The starting design was an antibody Fv that sat against a largely helical surface of a DUF7673 domain-containing protein from Hyphomicrobiales, mainly through CDR-H3 and CDR-L1. All structures and effects on binding were computational predictions, not measurements.

Target: MDETTRAAFERLLTIARSDTGQSRRVADFILAWWNAMDLGGFDIADLFAVDEAIARDMATVFAYVASRPVAEYPEAYRTEIEDVIQQWRPDVWAKATEAV

Starting design: VH: EVQLVESGGGLVQPDGSLRLSCAVSGYKGDVETFWNWIRQTPGKGLEWVASVDDDDDTSYNPSVKGRITISRDGSKNTFYLQMNSLRAEDTAVYYCAKLVSTIIGPVITVWGQGTLVTVSS VL: DIQLTQSPSSLSASVGDRVTITCRASKSPSDFPYSDANWYQQKPGRAPKLLIYATSKLVSGVPSRFSGSGSGTDFTLTISSLQPEDFATYYCQQWDDYRITFGQGTKVEIK

Here is the predicted structure of the unmutated complex.
Amino acid sequence: MDETTRAAFERLLTIARSDTGQSRRVADFILAWWNAMDLGGFDIADLFAVDEAIARDMATVFAYVASRPVAEYPEAYRTEIEDVIQQWRPDVWAKATEAV
Amino acid sequence: EVQLVESGGGLVQPDGSLRLSCAVSGYKGDVETFWNWIRQTPGKGLEWVASVDDDDDTSYNPSVKGRITISRDGSKNTFYLQMNSLRAEDTAVYYCAKLVSTIIGPVITVWGQGTLVTVSS
Amino acid sequence: DIQLTQSPSSLSASVGDRVTITCRASKSPSDFPYSDANWYQQKPGRAPKLLIYATSKLVSGVPSRFSGSGSGTDFTLTISSLQPEDFATYYCQQWDDYRITFGQGTKVEIK
Repeated sequence: MDETTRAAFERLLTIARSDTGQSRRVADFILAWWNAMDLGGFDIADLFAVDEAIARDMATVFAYVASRPVAEYPEAYRTEIEDVIQQWRPDVWAKATEAV
Repeated sequence: EVQLVESGGGLVQPDGSLRLSCAVSGYKGDVETFWNWIRQTPGKGLEWVASVDDDDDTSYNPSVKGRITISRDGSKNTFYLQMNSLRAEDTAVYYCAKLVSTIIGPVITVWGQGTLVTVSS
Repeated sequence: DIQLTQSPSSLSASVGDRVTITCRASKSPSDFPYSDANWYQQKPGRAPKLLIYATSKLVSGVPSRFSGSGSGTDFTLTISSLQPEDFATYYCQQWDDYRITFGQGTKVEIK
């Protein structure tokens, strides 16, 4: 992951870990990359419902993902992403931990 | 809580057949689940044999393909391992095991006590 | 298709020793956004029991002297201060393409 994409993703991740309406939409974006099947997809219309800087960072990350020749995920950020799951998908997280 | 109990092990002759059963209790069907047979020998350790999921889709270790069949009963309370054309190398303790697949990843959460299959020579 | 190689295959240790077991995968699994390993403990005559899942998560009730780490193809189980009840065989495990693969096991014996 190049420096520009990493910086954009880290800004998005910081926003997703806060508790505003934009934070939920950014969380939806991040979690759709991580595991859309279990965590839900991202509604593209939400680009109209976030600040312009946030929408530009989403576009930067999406362009990076679109350019990958094989499936690639932000594994280095797993701990932070799991915090986002616990915050924005608490029922899914609880079900997963209860299964163990 | 989920419990698994194997039965059907014993002494069998080469080229013989044997059917193992795994009785399942306490399962609620709330997460994606795979029902497995795993066998163990002193020389090879733990070796996965076969799995069947709640949709009756099956997977097999290539080493046993064509001789071994996993299945579930219609009540979903029991799954089976049918073993044919048995060889000395099939001598092992056979465990049934529950694997769950969640957003945290796949993991075997429950094992049975094991049943010994001995193929005499 | 993944092969797991544990090191060492056996070891002798004293109570209180720090024990490290490694597990190396021949390639990374493709079914999840990350590469994980699970760890099981087995005592003679008993079924295996889960100690660590998702590389580093301890099962409820497992003592904190157990820890797991790793990424990619290399994973480690550590026992920080070996206790008498920890003498057992330890297995790493991965799941990929609906198949379960185990390492060959590491037997931990009392010196």

Binder residues carry H: or L: for the heavy or light chain, target residues have no prefix, and numbering is sequential along each chain. H:I103 nestled among D38, L39, I85, V92, W93 and A96. H:I104 lay against W93, A96 and T97 and made a backbone hydrogen bond to R78. L:P33 and L:Y34 met the target's W34, while L:D36 and L:K57 formed salt bridges with R78 and E82, respectively. This was the first working design, which only an improved candidate would replace.

Relative to the start, H:V31S, H:T102V, H:I104Q and L:Y34W seemed to leave predicted complex formation about the same. Glutamine kept the bond to R78 and traded contact with A96 for a hydrogen bond to T97. Serine let go of K95 and A99, while H:V107 and H:T109 reached V100, so gains and losses may have balanced.

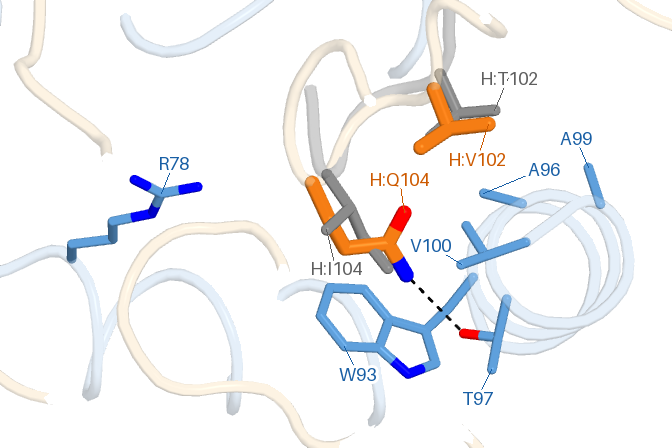
H:I104Q and H:T102V near R78, W93, A96 and T97, with old side chains gray, new ones orange and target residues blue. These views use one predicted model apiece and draw its polar contacts as dashes; the text follows the consensus of the predictions, so the two can differ.

With H:D30I, H:T102D, H:I103V and L:S35N present, the binder's hold was predicted to loosen greatly. The complex could not be modelled reliably, so no contacts explained the loss. One possible cost was placing a charged aspartate against nonpolar A96.

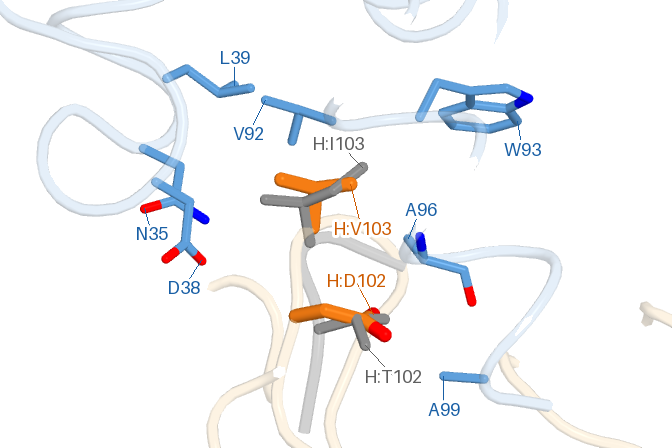
H:I103V and H:T102D beside D38, L39, V92, W93 and A96.

H:T102H, H:I104M and L:P33N on the binder sent predicted binding down. Methionine kept the packing of isoleucine but lacked the backbone bond to R78. Asparagine gave up proline's contacts with W34 and Y73 and only grazed N35, suggesting that a polar amide suited those aromatic rings less well.

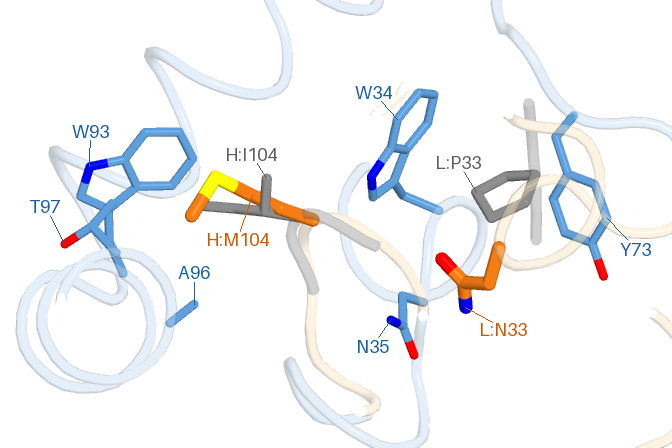
H:I104M and L:P33N with W34, Y73, W93, A96 and T97.

The binder was next changed by H:T102R, H:I103W, H:I104L and L:S35R, and severe impairment of predicted binding followed. No dependable structure emerged. Tryptophan may have been too large for the pocket around H:I103, although the other mutations could also have contributed.

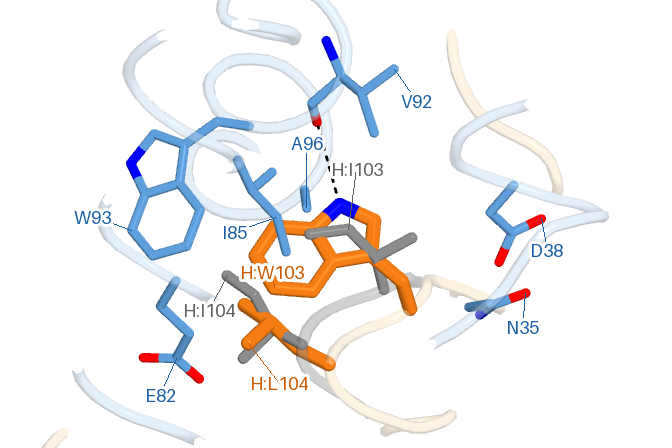
H:I103W and H:I104L among D38, I85, V92, W93 and A96.

H:T102L, L:Y34R, L:S35T and L:Y53F seemed to hurt modelled binding badly, and the binder's placement was again uncertain. L:Y34 had rested against W34, E75 and R78, so arginine there might have been repelled by R78.

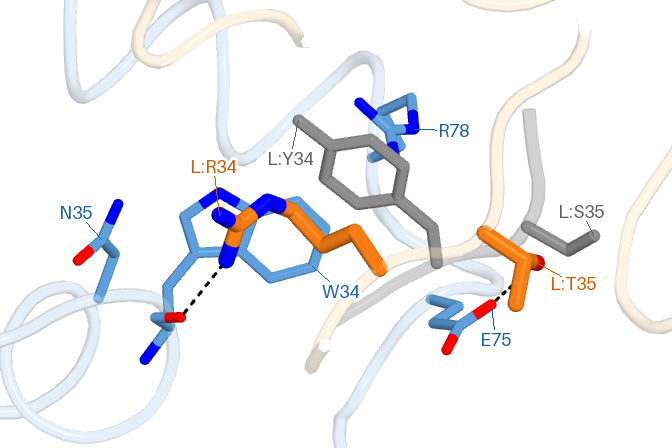
L:Y34R and L:S35T near W34, N35, E75 and R78.

H:I104L with L:S35N, compared with the working design, was predicted to enhance affinity. Leucine retained W93, A96 and T97, though not the bond to R78. Where serine had only brushed E75, the longer asparagine formed a hydrogen bond, a plausible source of the gain. Nearby, L:F32 took over contacts with Y73 and E75 from its neighbours. Both mutations were carried forward.

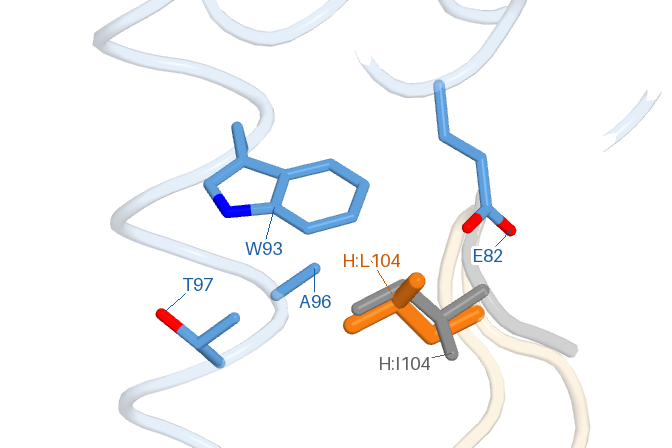
H:I104L beside E82, W93, A96 and T97.

Relative to this new working design, L:F32Y and L:Y53W seemed to disfavor the modelled complex. Phenylalanine had touched W34, Y73 and E75, but tyrosine found no lasting partner, perhaps because its hydroxyl fitted poorly. Tryptophan still met V100. In CDR-H3, H:I103 lost L39 and W93.

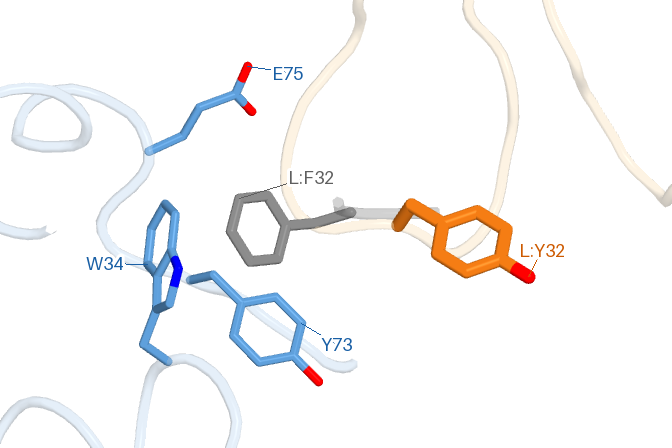
L:F32Y near W34, Y73 and E75.

With H:I103V and L:F32E in place, the binder's hold was expected to stay much the same. Valine, one carbon smaller, kept D38, L39, I85 and V92 but fell short of W93 and A96, and glutamate merely skimmed Y73 and E75. A backbone bond from H:L104 to R78 may have compensated. Neither mutation was kept.

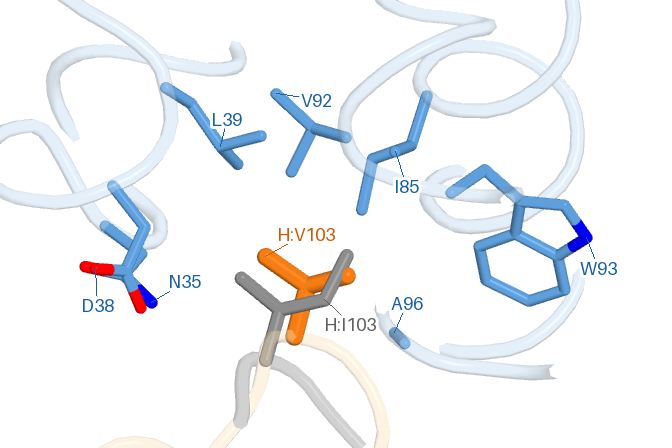
H:I103V among D38, L39, I85, V92, W93 and A96.

H:T102K and H:T109R sent computed binding sharply down. The two threonines had rested on A96 and V100, and the candidate could not be placed with confidence. Long, charged side chains were probably poor partners for these small nonpolar residues.

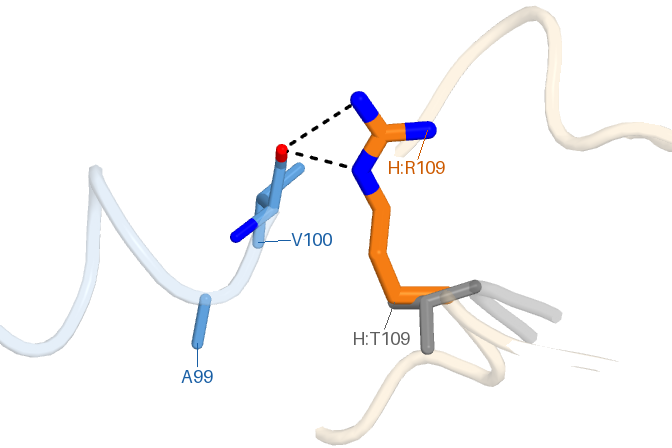
H:T109R next to A99 and V100.

The binder was then changed by L:F32Y and L:V59W, and a large impairment of binding was predicted. Tyrosine held Y73 but lost W34 and E75. Tryptophan reached V100, which valine had scarcely touched, while H:T109 lost it. A second setback with L:F32Y cast suspicion on that mutation, though it was never tested alone.

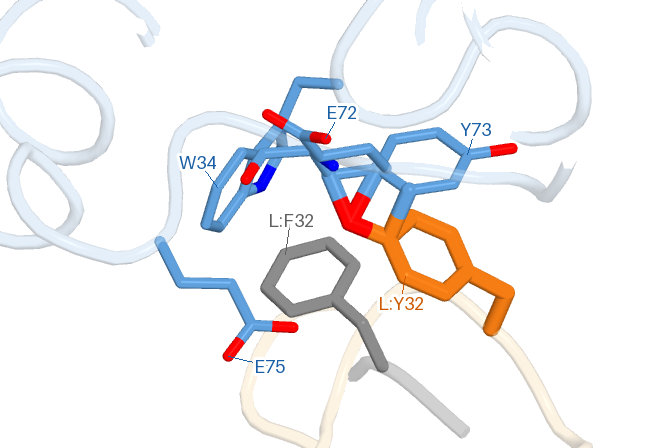
L:F32Y with W34, E72, Y73 and E75.

H:D30E, H:I103L, H:T109R and L:F32L appeared to hurt predicted binding greatly. Glutamate preserved a backbone bond to K95, and arginine stayed on V100. However, H:L103 lost L39 and I85, and L:L32 only grazed Y73. Leucine branches farther from the backbone than isoleucine or valine, so the pocket may have required a particular shape as well as hydrophobicity.

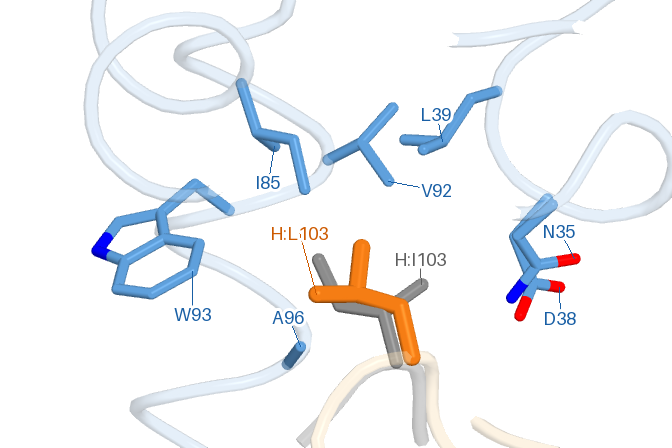
H:I103L among D38, L39, I85, V92 and W93.

H:L104I and L:F32T, compared with the working design, were predicted to roughly preserve affinity. Isoleucine covered the same residues as leucine and restored the bond to R78. Threonine surrendered most of phenylalanine's packing, but L:P33 regained Y73 and L:Y34 regained W34, possibly offsetting the loss. The working design was unchanged.

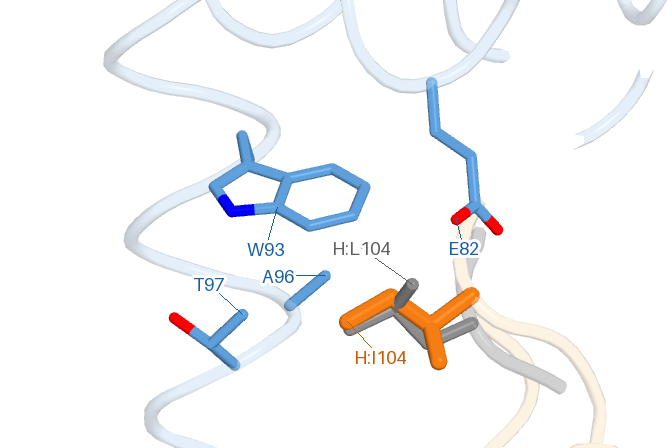
H:L104I beside E82, W93, A96 and T97.

Relative to the working design, H:I103V and H:T109K seemed to disfavor predicted complex formation. Valine again lost W93 and A96, while lysine stayed against V100 and added a hydrogen bond to its backbone. Since valine had been tolerated alongside L:F32E, lysine was the likelier liability, though its contacts did not show why.

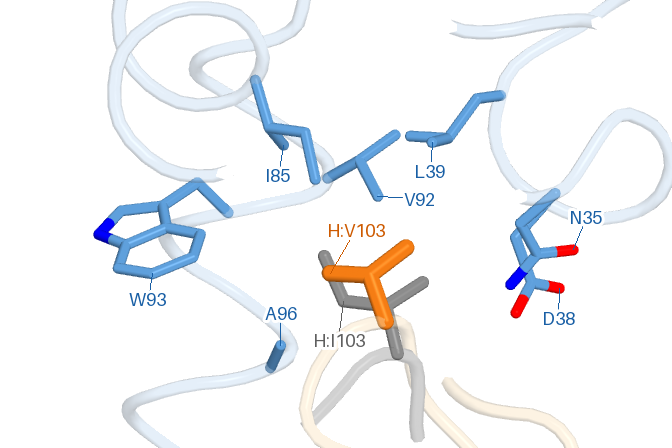
H:I103V near D38, L39, I85, V92, W93 and A96.

Given H:T102S, H:I103V, L:F32S and L:V59K, the binder's hold was predicted to tighten. H:S102 kept A96, and H:V103 retained all of isoleucine's partners except A96. Lysine spanned the gap to V100, lying against it and hydrogen bonding to its backbone. Although L:S32 made little contact, L:P33 recovered Y73, L:Y34 hydrogen bonded to W34, and H:L104 made the backbone bond to R78. Smaller side chains may have let both loops settle. All four mutations entered the working design.

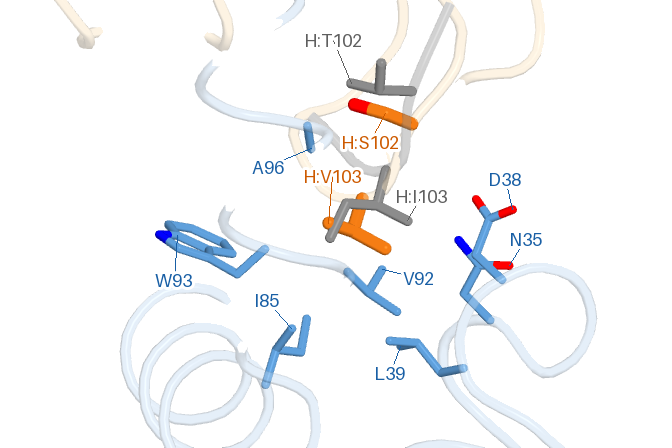
H:I103V and H:T102S with D38, L39, I85, V92, W93 and A96.

H:D30T, H:L104I, L:S32E and L:W95Y brought predicted binding down from that level. The contacts were essentially unchanged and offered no explanation. Glutamate near E75 might have been repelled, but an earlier candidate had tolerated it.

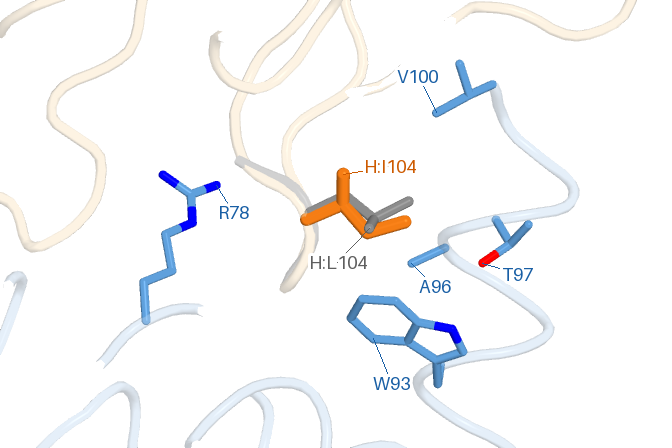
H:L104I near R78, W93, A96 and T97.

The binder was changed by H:V103N, L:P33Y and L:N35K, and what followed was a steep fall in computed binding. Asparagine made a backbone hydrogen bond to D38 but abandoned I85, V92 and W93, as might be expected of a polar group in a mostly nonpolar pocket. Tyrosine left W34 and Y73 for M37, lysine moved onto those rings, and the H:L104 bond to R78 disappeared.

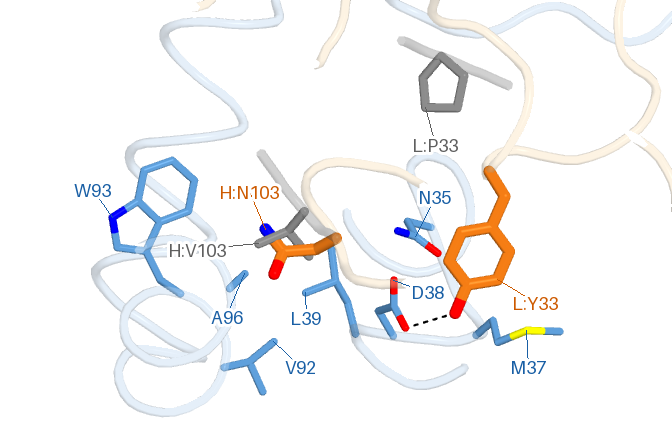
H:V103N and L:P33Y with M37, D38, L39, V92 and W93.

H:D30L, H:D56G and L:S32T seemed to help predicted binding. H:D30 had only brushed K95, whereas leucine lay against E98, perhaps also relieving repulsion between two acids. Glycine made no lasting contact and threonine remained peripheral, but L:D31 now met A71 and hydrogen bonded to Y73. All three mutations were kept.

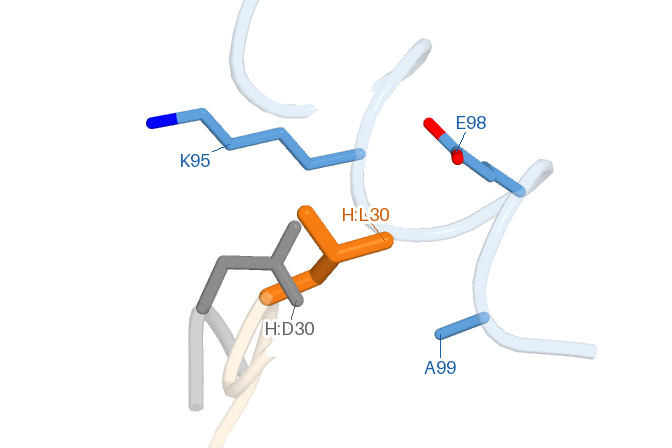
H:D30L beside K95, E98 and A99.

H:L30S, L:D31F, L:P33V and L:Y53D, compared with that working design, were predicted to reduce affinity greatly. Serine lost E98, phenylalanine lost A71 and the hydrogen bond to Y73, valine lost W34, and aspartate hardly reached V100. The damage probably reflected losses at both ends of the site.

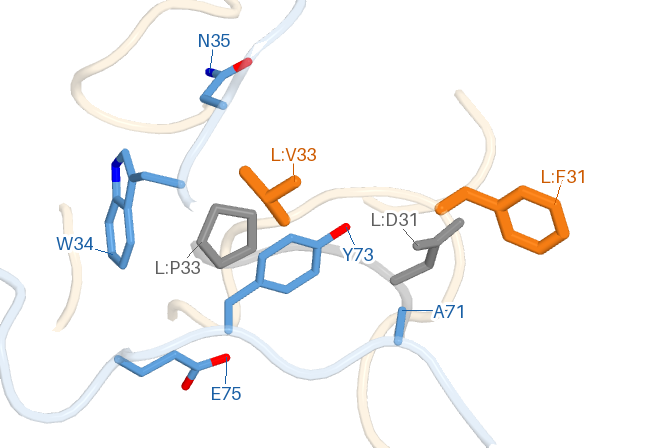
L:P33V and L:D31F near W34, A71 and Y73.

The best design overall therefore carried H:D30L, H:D56G, H:T102S, H:I103V, H:I104L, L:F32T, L:S35N and L:V59K. Its interface was modelled with confidence, and it was predicted to bind far better than the start.

Final design: VH: EVQLVESGGGLVQPDGSLRLSCAVSGYKGLVETFWNWIRQTPGKGLEWVASVDDDGDTSYNPSVKGRITISRDGSKNTFYLQMNSLRAEDTAVYYCAKLVSSVLGPVITVWGQGTLVTVSS VL: DIQLTQSPSSLSASVGDRVTITCRASKSPSDTPYNDANWYQQKPGRAPKLLIYATSKLKSGVPSRFSGSGSGTDFTLTISSLQPEDFATYYCQQWDDYRITFGQGTKVEIK

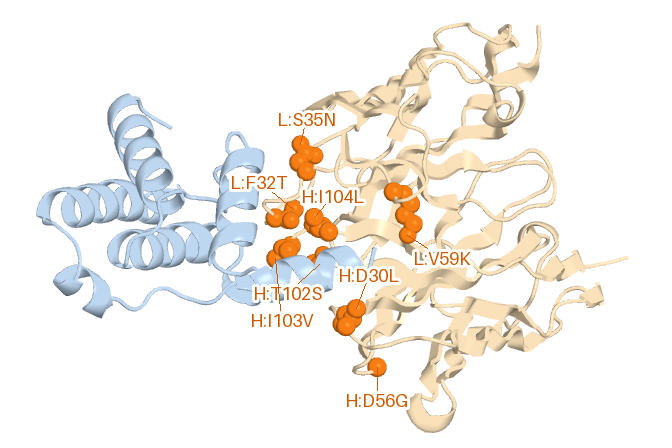
The final complex, with the target pale blue, the binder pale orange and side chains that differ from the start as orange spheres.

Because mutations always came in groups, preferences at single positions remained inferences. The predictions favored a compact hydrophobic tip on CDR-H3: valine or isoleucine at H:103 for the pocket lined by L39, I85, V92 and W93, leucine or isoleucine at H:104 along W93, A96 and T97, and a small neutral residue at H:102. In CDR-L1 they favored L:P33 and L:Y34 against the aromatic patch, L:D31 bonding to Y73, a small polar residue at L:32 and asparagine at L:35. Around this core, L:D36, L:K57 and H:K28 paired with R78, E82 and E98, respectively, H:L30 and H:V31 lay along the last helix, and L:Y53, L:K59 and H:T109 gathered at V100. The predictions argued against bulk or charge at H:102, leucine, tryptophan or asparagine at H:103, a positive charge at H:109, tyrosine at L:32, and replacing L:P33 or L:Y53.